# Mutations in a minibinder against a putative Streptomyces nitroreductase

Target, a putative NAD(P)H nitroreductase from Streptomyces: MTRSPNPVLDAVLTRRSAPRLTEPAPNPADLERLVQAAATAPDHGRLRPWRLVAVSGDERARLGDAFGEAADTPQQARRAAAKPMRAPLLLTIVHRPVPNHPKVPEWEQLAATTGMVTTLSLLLHSHGFASIWRTGAAIEAPQVHKYLGVDDEQLLGWLYVGTRYASDAADRRPLDTPARITWHTSGI

Starting binder, 68 residues: NSGETLEEKLARLKKKLEFLEIWLEDVLKKDPGSEEAKEEIRFLRREIANVKRKIAEVEAEIERRKRQ

Here is the predicted structure of the unmutated complex.
Amino acid sequence: MTRSPNPVLDAVLTRRSAPRLTEPAPNPADLERLVQAAATAPDHGRLRPWRLVAVSGDERARLGDAFGEAADTPQQARRAAAKPMRAPLLLTIVHRPVPNHPKVPEWEQLAATTGMVTTLSLLLHSHGFASIWRTGAAIEAPQVHKYLGVDDEQLLGWLYVGTRYASDAADRRPLDTPARITWHTSGI
Amino acid sequence: NSGETLEEKLARLKKKLEFLEIWLEDVLKKDPGSEEAKEEIRFLRREIANVKRKIAEVEAEIERRKRQ
Repeated sequence: MTRSPNPVLDAVLTRRSAPRLTEPAPNPADLERLVQAAATAPDHGRLRPWRLVAVSGDERARLGDAFGEAADTPQQARRAAAKPMRAPLLLTIVHRPVPNHPKVPEWEQLAATTGMVTTLSLLLHSHGFASIWRTGAAIEAPQVHKYLGVDDEQLLGWLYVGTRYASDAADRRPLDTPARITWHTSGI
Repeated sequence: NSGETLEEKLARLKKKLEFLEIWLEDVLKKDPGSEEAKEEIRFLRREIANVKRKIAEVEAEIERRKRQ
């Protein structure tokens, strides 16, 4: 197999959502540099309508307790409480739009936050890490907002981060998506 | 060395086992026949076996030190 000379294309085609994550996670200094790079993602008005709350170590168990408190049954609580332990690092995605912005509608601000997260996931991948973006009922749970110190902000879930369980590089995704571009022609 | 006693290590390993078993239970309840679930089940069963082995090793060492 001939290696591509395009490292961006390679990263895009080999990045996978990785549900099985082990140590290590990126160290704090490296993580900060990757987040700063991800902050250059397209962002109308340069609003950066987001922030990340990192949860690692024993705090994952405490986040798990908050997940469990939000559950409807004891069985659901047990399952929910275990979820934050599935990765060494969780990055809470906090979306903080500027309401009624005169030039940037809220849907564009959400797009900017999502673009940052996608960019960060590529950067993590290119640096030998792996991640998966997870959501669920916990994003709206008051107990979770209280634990995280999140007030009138939206949670978009968590980027679970670590090292991919399988050490083999993922095969490149095939370039076989059905046509998604329609070349517009006017009805002249 | 983290400065962790054998008893502390045992407690940590037992907690890890509990977490892995909850995770496996969750996977088995969803869609155990899917290819993704099969991969998760294989991963989790391997991790559970590894942790059980480590628990047995730590328990044996604790018992060895009691007999000295």

The site combined a helical, arginine-rich surface of the target (Arg78, Arg79, Ala82, Met85, Arg86) with loops carrying Arg20 and Tyr165. Helix 1 of the binder lay against the helical surface, and helix 2 against the loops. All structures and binding effects described here were computed, and none was measured. Each design was made from and compared with the working design, the best one up to that point.

## Helix 1 near target Arg86

The first design changed tryptophan 23 to tyrosine, replacing a ring that packed on target Arg86. Predicted binding was weaker, and the starting binder remained the working design. The variant could not be placed reliably on the target. Tyrosine's smaller ring and polar hydroxyl may together have suited this spot poorly.

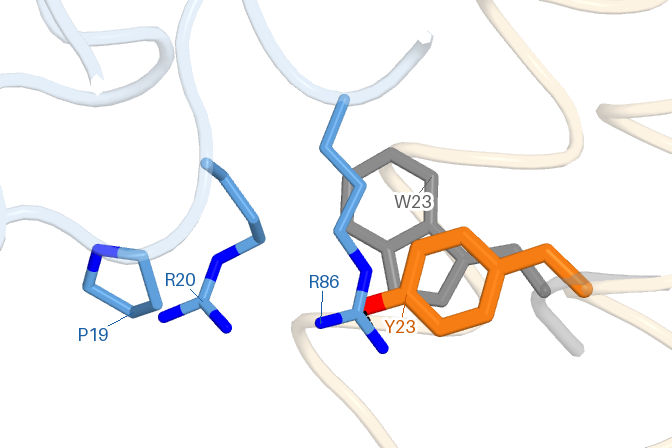
Tryptophan 23 to tyrosine near target Pro19, Arg20 and Arg86, with the old side chain gray, the new one orange and target residues blue. Throughout, dashed lines are the polar contacts of just the one model drawn; the text follows the consensus of the predictions, so the two can differ.

Phenylalanine 19, which rested on target Ala82, Met85 and Arg86, was then mutated to alanine. Predicted affinity rose sharply, and this became the working design. Ala19 still touched Ala82 and Met85, while binder Asp26 gained packing on target Arg79. The ring had probably been too bulky to let the helix settle.

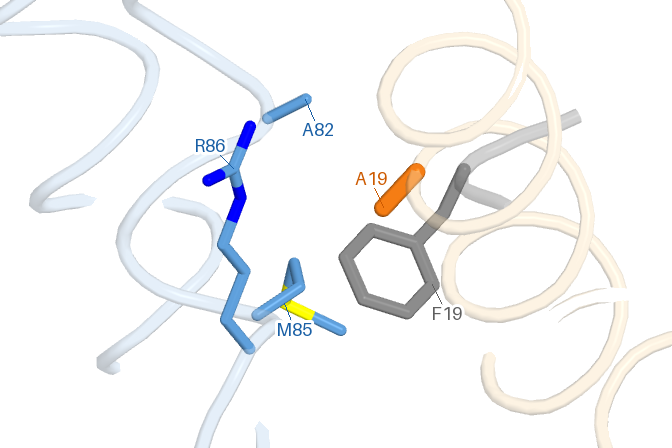
Phenylalanine 19 to alanine, with target Ala82, Met85 and Arg86.

## Target Arg20, Met85 and their surroundings

In the working design, binder Glu39 sat near the like-charged target Asp168. Mutating glutamate 39 to asparagine left predicted binding about the same, and the change was dropped. Asn39 only grazed target Arg20, and any repulsion it relieved was apparently minor.

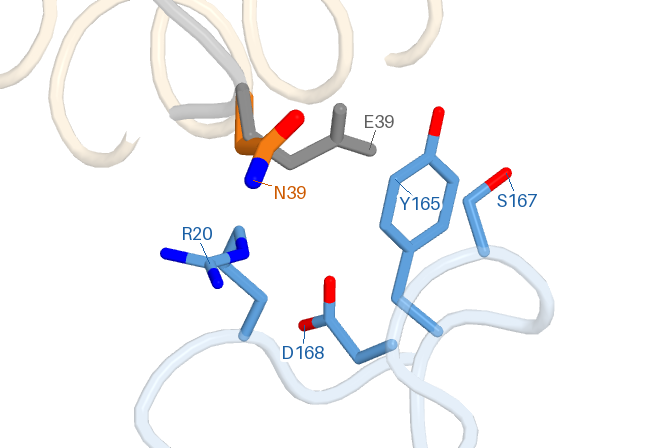
Glutamate 39 to asparagine, with target Arg20, Tyr165 and Asp168.

One design combined lysine 16 to serine, glutamate 36 to glycine and phenylalanine 43 to leucine. Lys16 had brushed target Met85, Glu36 had formed a salt bridge with Arg20, and Phe43 had packed on Arg20, Thr22 and Tyr165. The predicted effect was strongly negative, and the design was discarded. No dependable binding position emerged. Losing the salt bridge, losing the ring or loosening the helix with glycine could each have contributed.

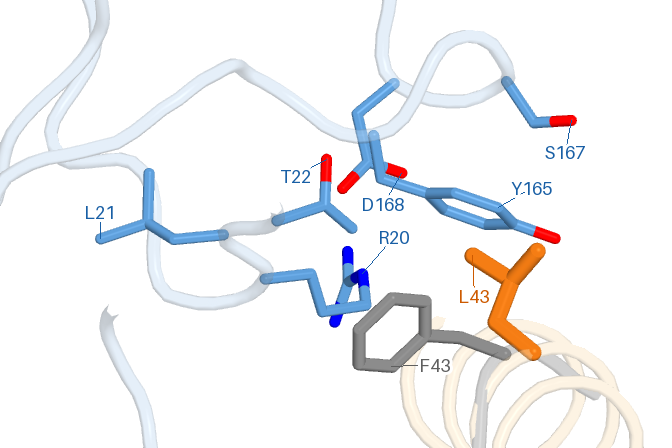
Phenylalanine 43 to leucine, with the variant laid onto the earlier design's pose, near target Arg20, Thr22 and Tyr165.

Lysine 16 to glutamate was paired with glutamate 39 to lysine, reversing the charges beside target Met85 and Asp168, respectively. The pair was predicted to bind better and was carried forward. Glu16 formed a salt bridge with target Arg60 and packed on Met85, although it lay near the like-charged Glu23. Lys39 barely reached Arg20, and binder Lys29 no longer sat close to target Arg79. The new salt bridge was a plausible cause, but neither mutation was tested alone.

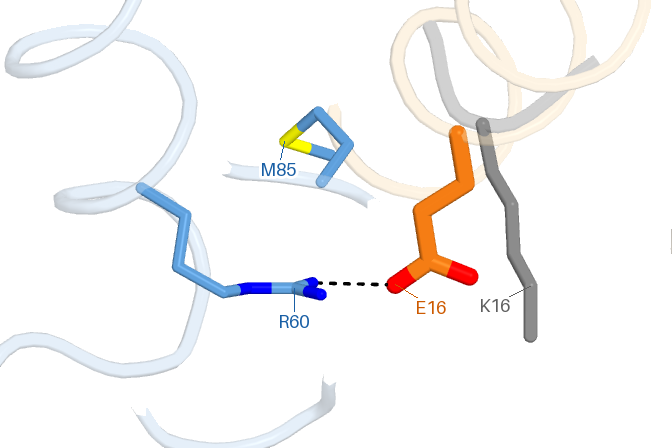
Lysine 16 to glutamate, with target Arg60 and Met85.

Phenylalanine 43 to alanine removed the ring lying on target Arg20, Thr22 and Tyr165. Predicted affinity fell steeply, so Phe43 stayed. The model gave no trustworthy complex, suggesting that the ring anchored helix 2 by covering a surface that a methyl group could not.

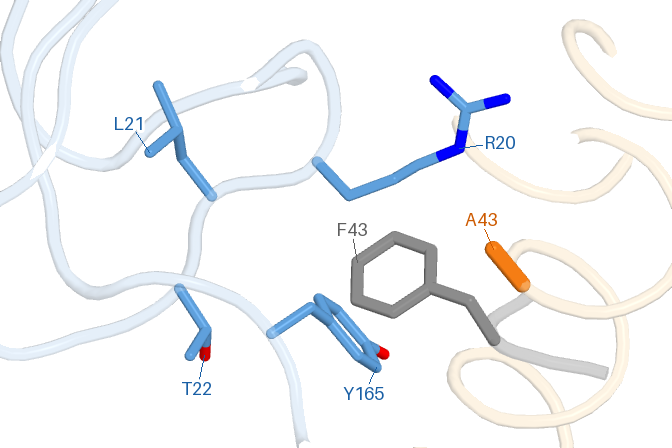
Phenylalanine 43 to alanine, with target Arg20, Leu21, Thr22 and Tyr165.

## The flanks of the interface

Glutamate 25 to proline and lysine 29 to proline were introduced together. Glu25 had made a salt bridge with target Arg78, whereas Lys29 had only skimmed Gln75. Predicted binding was weaker, and both were rejected. Neither proline held a steady contact. The lost salt bridge could have been responsible, as could proline's disruption of helical hydrogen bonding.

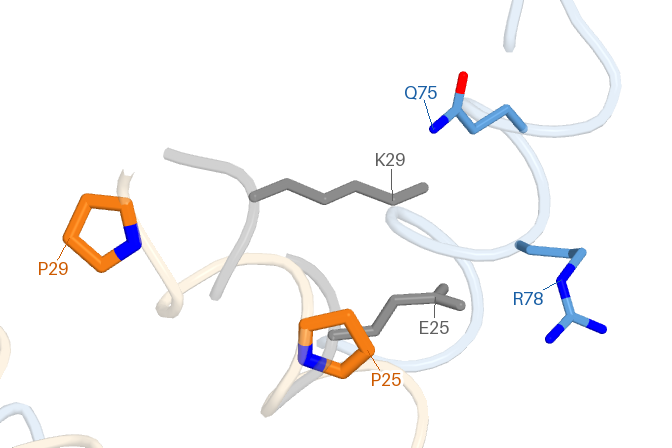
Glutamate 25 to proline and lysine 29 to proline, with target Gln75 and Arg78.

Arginine 42 to lysine altered a residue in marginal contact with target Tyr165. The predicted effect was neutral, and Arg42 was retained. Lys42 made the same faint contact, as expected for a conservative change at the periphery. Binder Asp26 lost its packing on target Arg79, with no evident cost.

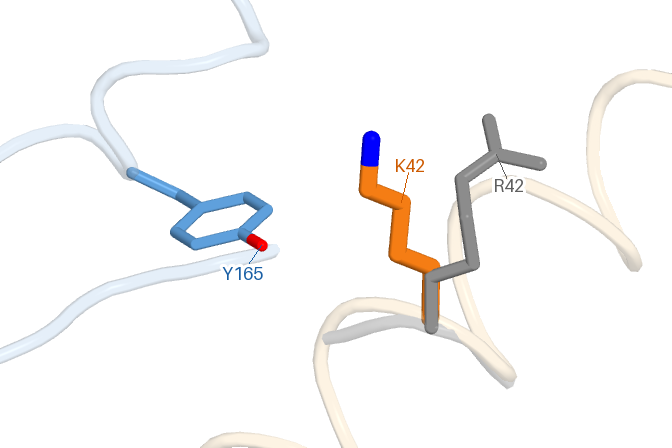
Arginine 42 to lysine, with target Tyr165.

Lysine 29 to glutamate reversed the charge at the edge of target Gln75. Predicted affinity held level, and the working design stood. Glu29 did form a salt bridge with target Arg79, but an exposed ion pair may gain little over contact with water.

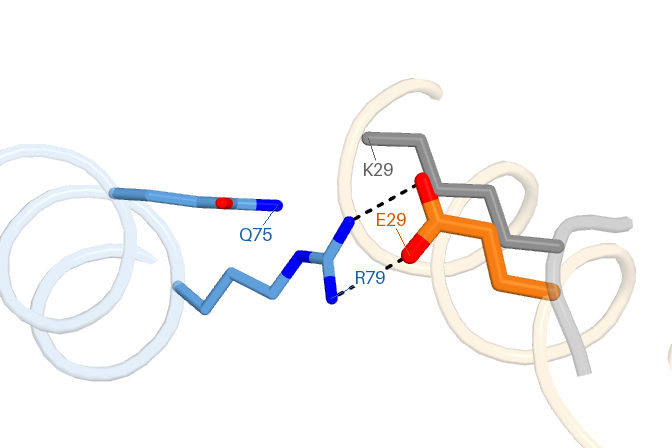
Lysine 29 to glutamate, with target Gln75 and Arg79.

## Helix 1 near target Asp58

Binder Arg12 packed on target Gly57, close to the like-charged Arg60. With arginine 12 to isoleucine, predicted binding was essentially unchanged, and the mutation was not kept. Ile12 packed on target Asp58 instead, perhaps trading one modest contact for another.

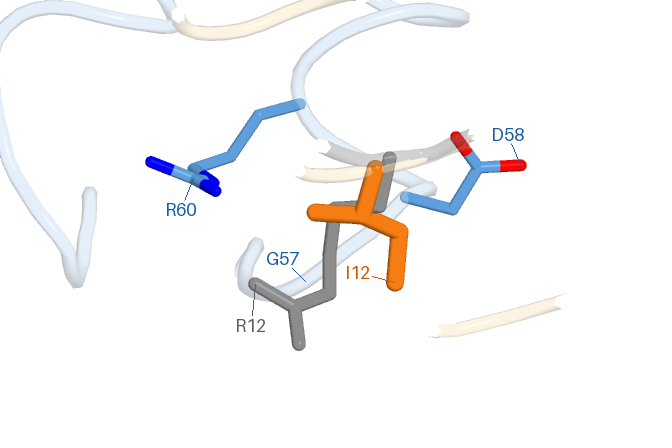
Arginine 12 to isoleucine, with target Gly57, Asp58 and Arg60.

Lysine 15 to histidine replaced a side chain that lightly touched target Asp58, Ala61 and Met85. The predicted effect was positive, and His15 entered the working design. It hydrogen-bonded to Asp58 and packed on Asp58 and Ala61, while binder Arg46 gained a hydrogen bond to target Tyr165. The compact ring probably fitted this surface more closely than flexible lysine had.

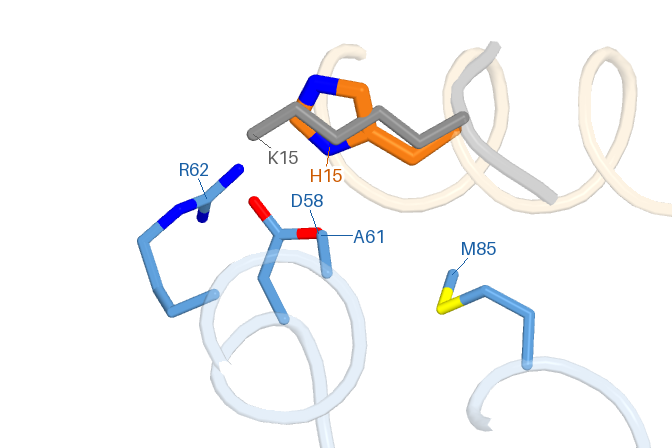
Lysine 15 to histidine, with target Asp58, Ala61, Arg62 and Met85.

## Helix 1 near target Gln75 and Arg78

Lysine 29, still just grazing target Gln75, was mutated to valine. The design was predicted to bind about as well and was set aside. Val29 made no lasting contact, consistent with a position that contributed little.

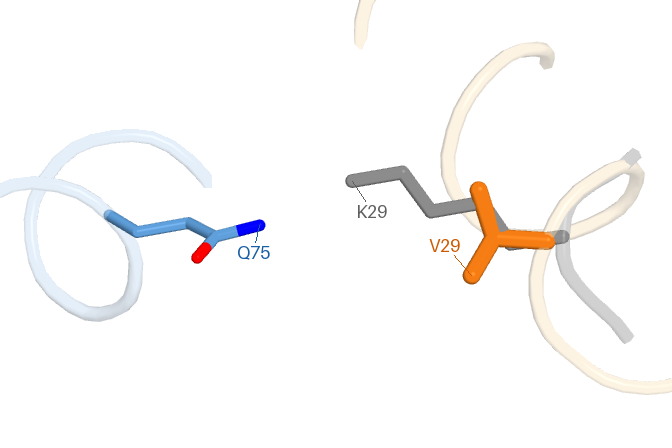
Lysine 29 to valine, with target Gln75.

Glutamate 25 to arginine placed a positive charge on the salt-bridge partner of target Arg78. Predicted binding was much weaker, and Glu25 was kept. Arg25 found no stable contact, and a new salt bridge between binder Asp26 and target Arg79 did not compensate. As with proline, the pairing with Arg78 was lost, and here repulsion probably added to the cost.

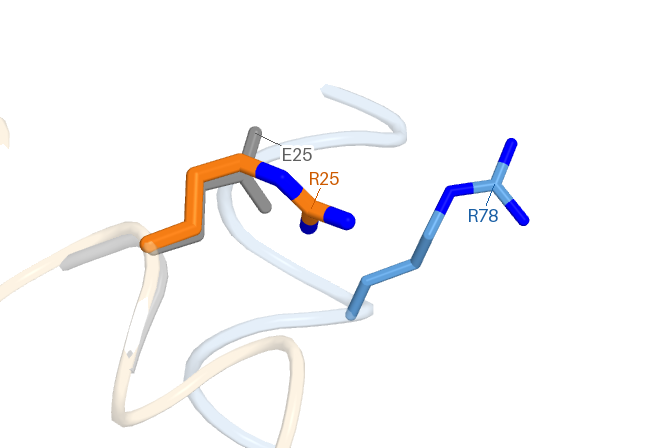
Glutamate 25 to arginine, with target Arg78.

## Helix 1 from target Gly57 to Arg86

Another design joined arginine 12 to glutamine, glutamate 16 to glutamine and tryptophan 23 to phenylalanine. Arg12 had packed on target Gly57 and Asp58, Glu16 had paired with Arg60 and touched Met85, and Trp23 had lain on Arg86. Predicted affinity stayed about the same, and none was adopted. Gln12 preserved the packing, and Gln16 hydrogen-bonded to Arg60 and the Met85 backbone. Phe23 packed on target Ala82, Lys83 and Arg86, and binder Glu40 gained a salt bridge with Arg86. Ring size alone therefore seemed unlikely to explain the Tyr23 result, although offsetting effects could not be excluded.

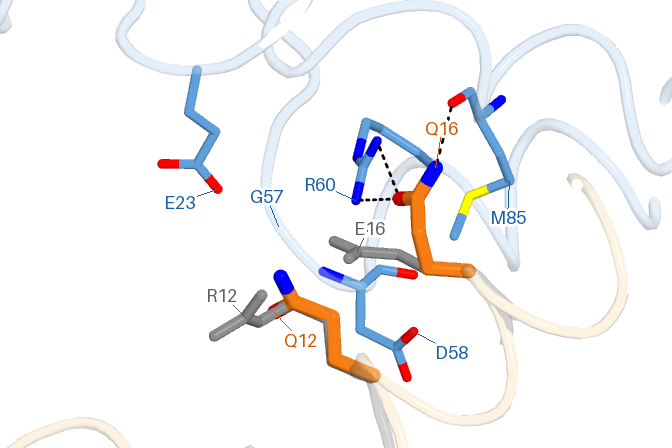
Arginine 12 to glutamine and glutamate 16 to glutamine, with target Glu23, Gly57, Asp58, Arg60 and Met85.

Arginine 12 to tyrosine put an aromatic ring at the contact with target Gly57 and Asp58. The design was predicted to bind far worse and was abandoned. Tyr12 packed on Gly57 and hydrogen-bonded to Arg60, but binder His15 lost its hydrogen bond to Asp58. Since isoleucine and glutamine had been tolerated, the rigid ring may have disturbed neighboring contacts.

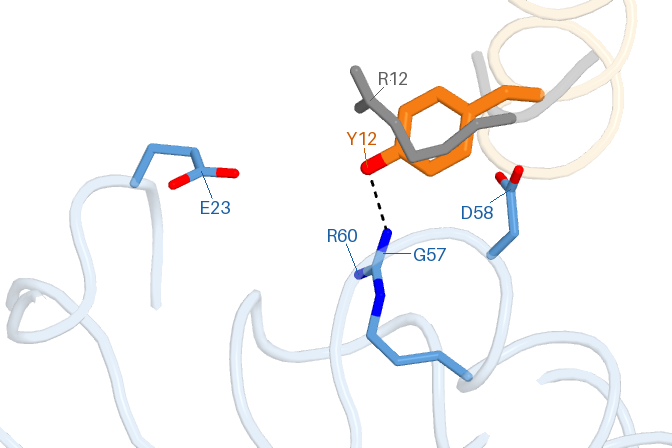
Arginine 12 to tyrosine, with target Glu23, Gly57, Asp58 and Arg60.

## Helix 2 against the target loops

Glutamate 40 to asparagine, arginine 46 to glutamate and glutamate 47 to methionine were made together. Glu40 had packed and formed a salt bridge with target Arg20, Arg46 had packed and hydrogen-bonded with Tyr165, and Glu47 had scarcely touched Thr22. Predicted affinity rose, and all three were kept. Asn40 hydrogen-bonded to Arg20, Glu46 maintained both interactions with Tyr165, and Met47 packed on Thr22. Binder Phe43 added contact with target Leu21, and Lys39 packed on Arg20 despite their like charges. Broader packing may have explained the gain, which could not be assigned to one mutation.

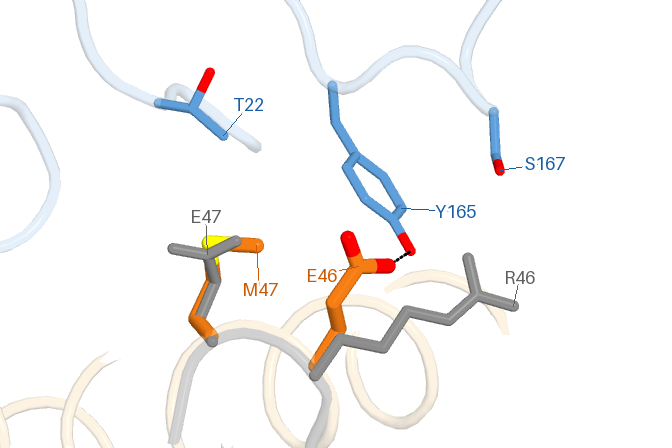
Arginine 46 to glutamate and glutamate 47 to methionine, with target Thr22, Tyr165 and Ser167.

## The resulting binder

That design was the best overall, with a confidently modelled interface and much stronger predicted binding than the start. It carried the mutations to His15, Glu16, Ala19, Lys39, Asn40, Glu46 and Met47.

Its sequence was: NSGETLEEKLARLKHELEALEIWLEDVLKKDPGSEEAKKNIRFLREMIANVKRKIAEVEAEIERRKRQ

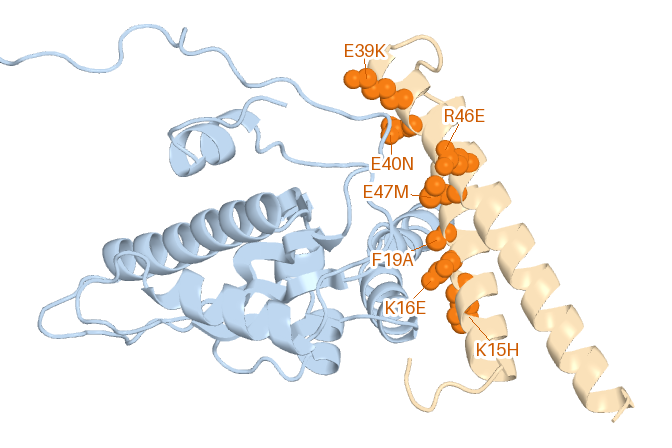
The whole final complex, with the target pale blue, the binder pale orange and side chains that differ from the start as orange spheres.

## What the predictions favored

On helix 1, the predictions favored a small residue at 19 against target Ala82 and Met85, an acid at 25 for Arg78, histidine at 15 for Asp58, and tryptophan at 23 on Arg86. Glutamate at 16, or possibly glutamine, suited Arg60.

On helix 2, they favored phenylalanine at 43 across the target loops. Around it, the best design offered polar partners for target Arg20 at 36 and 40, a hydrogen bond to Tyr165 at 46 and nonpolar packing on Thr22 at 47, although these were never tested singly.

The predictions argued against bulk at binder position 19, tyrosine at 12 or 23, a positive charge at 25, a small side chain at 43 and prolines within helix 1. Single substitutions at the peripheral positions 29, 39 and 42 made little predicted difference, even when one added a salt bridge.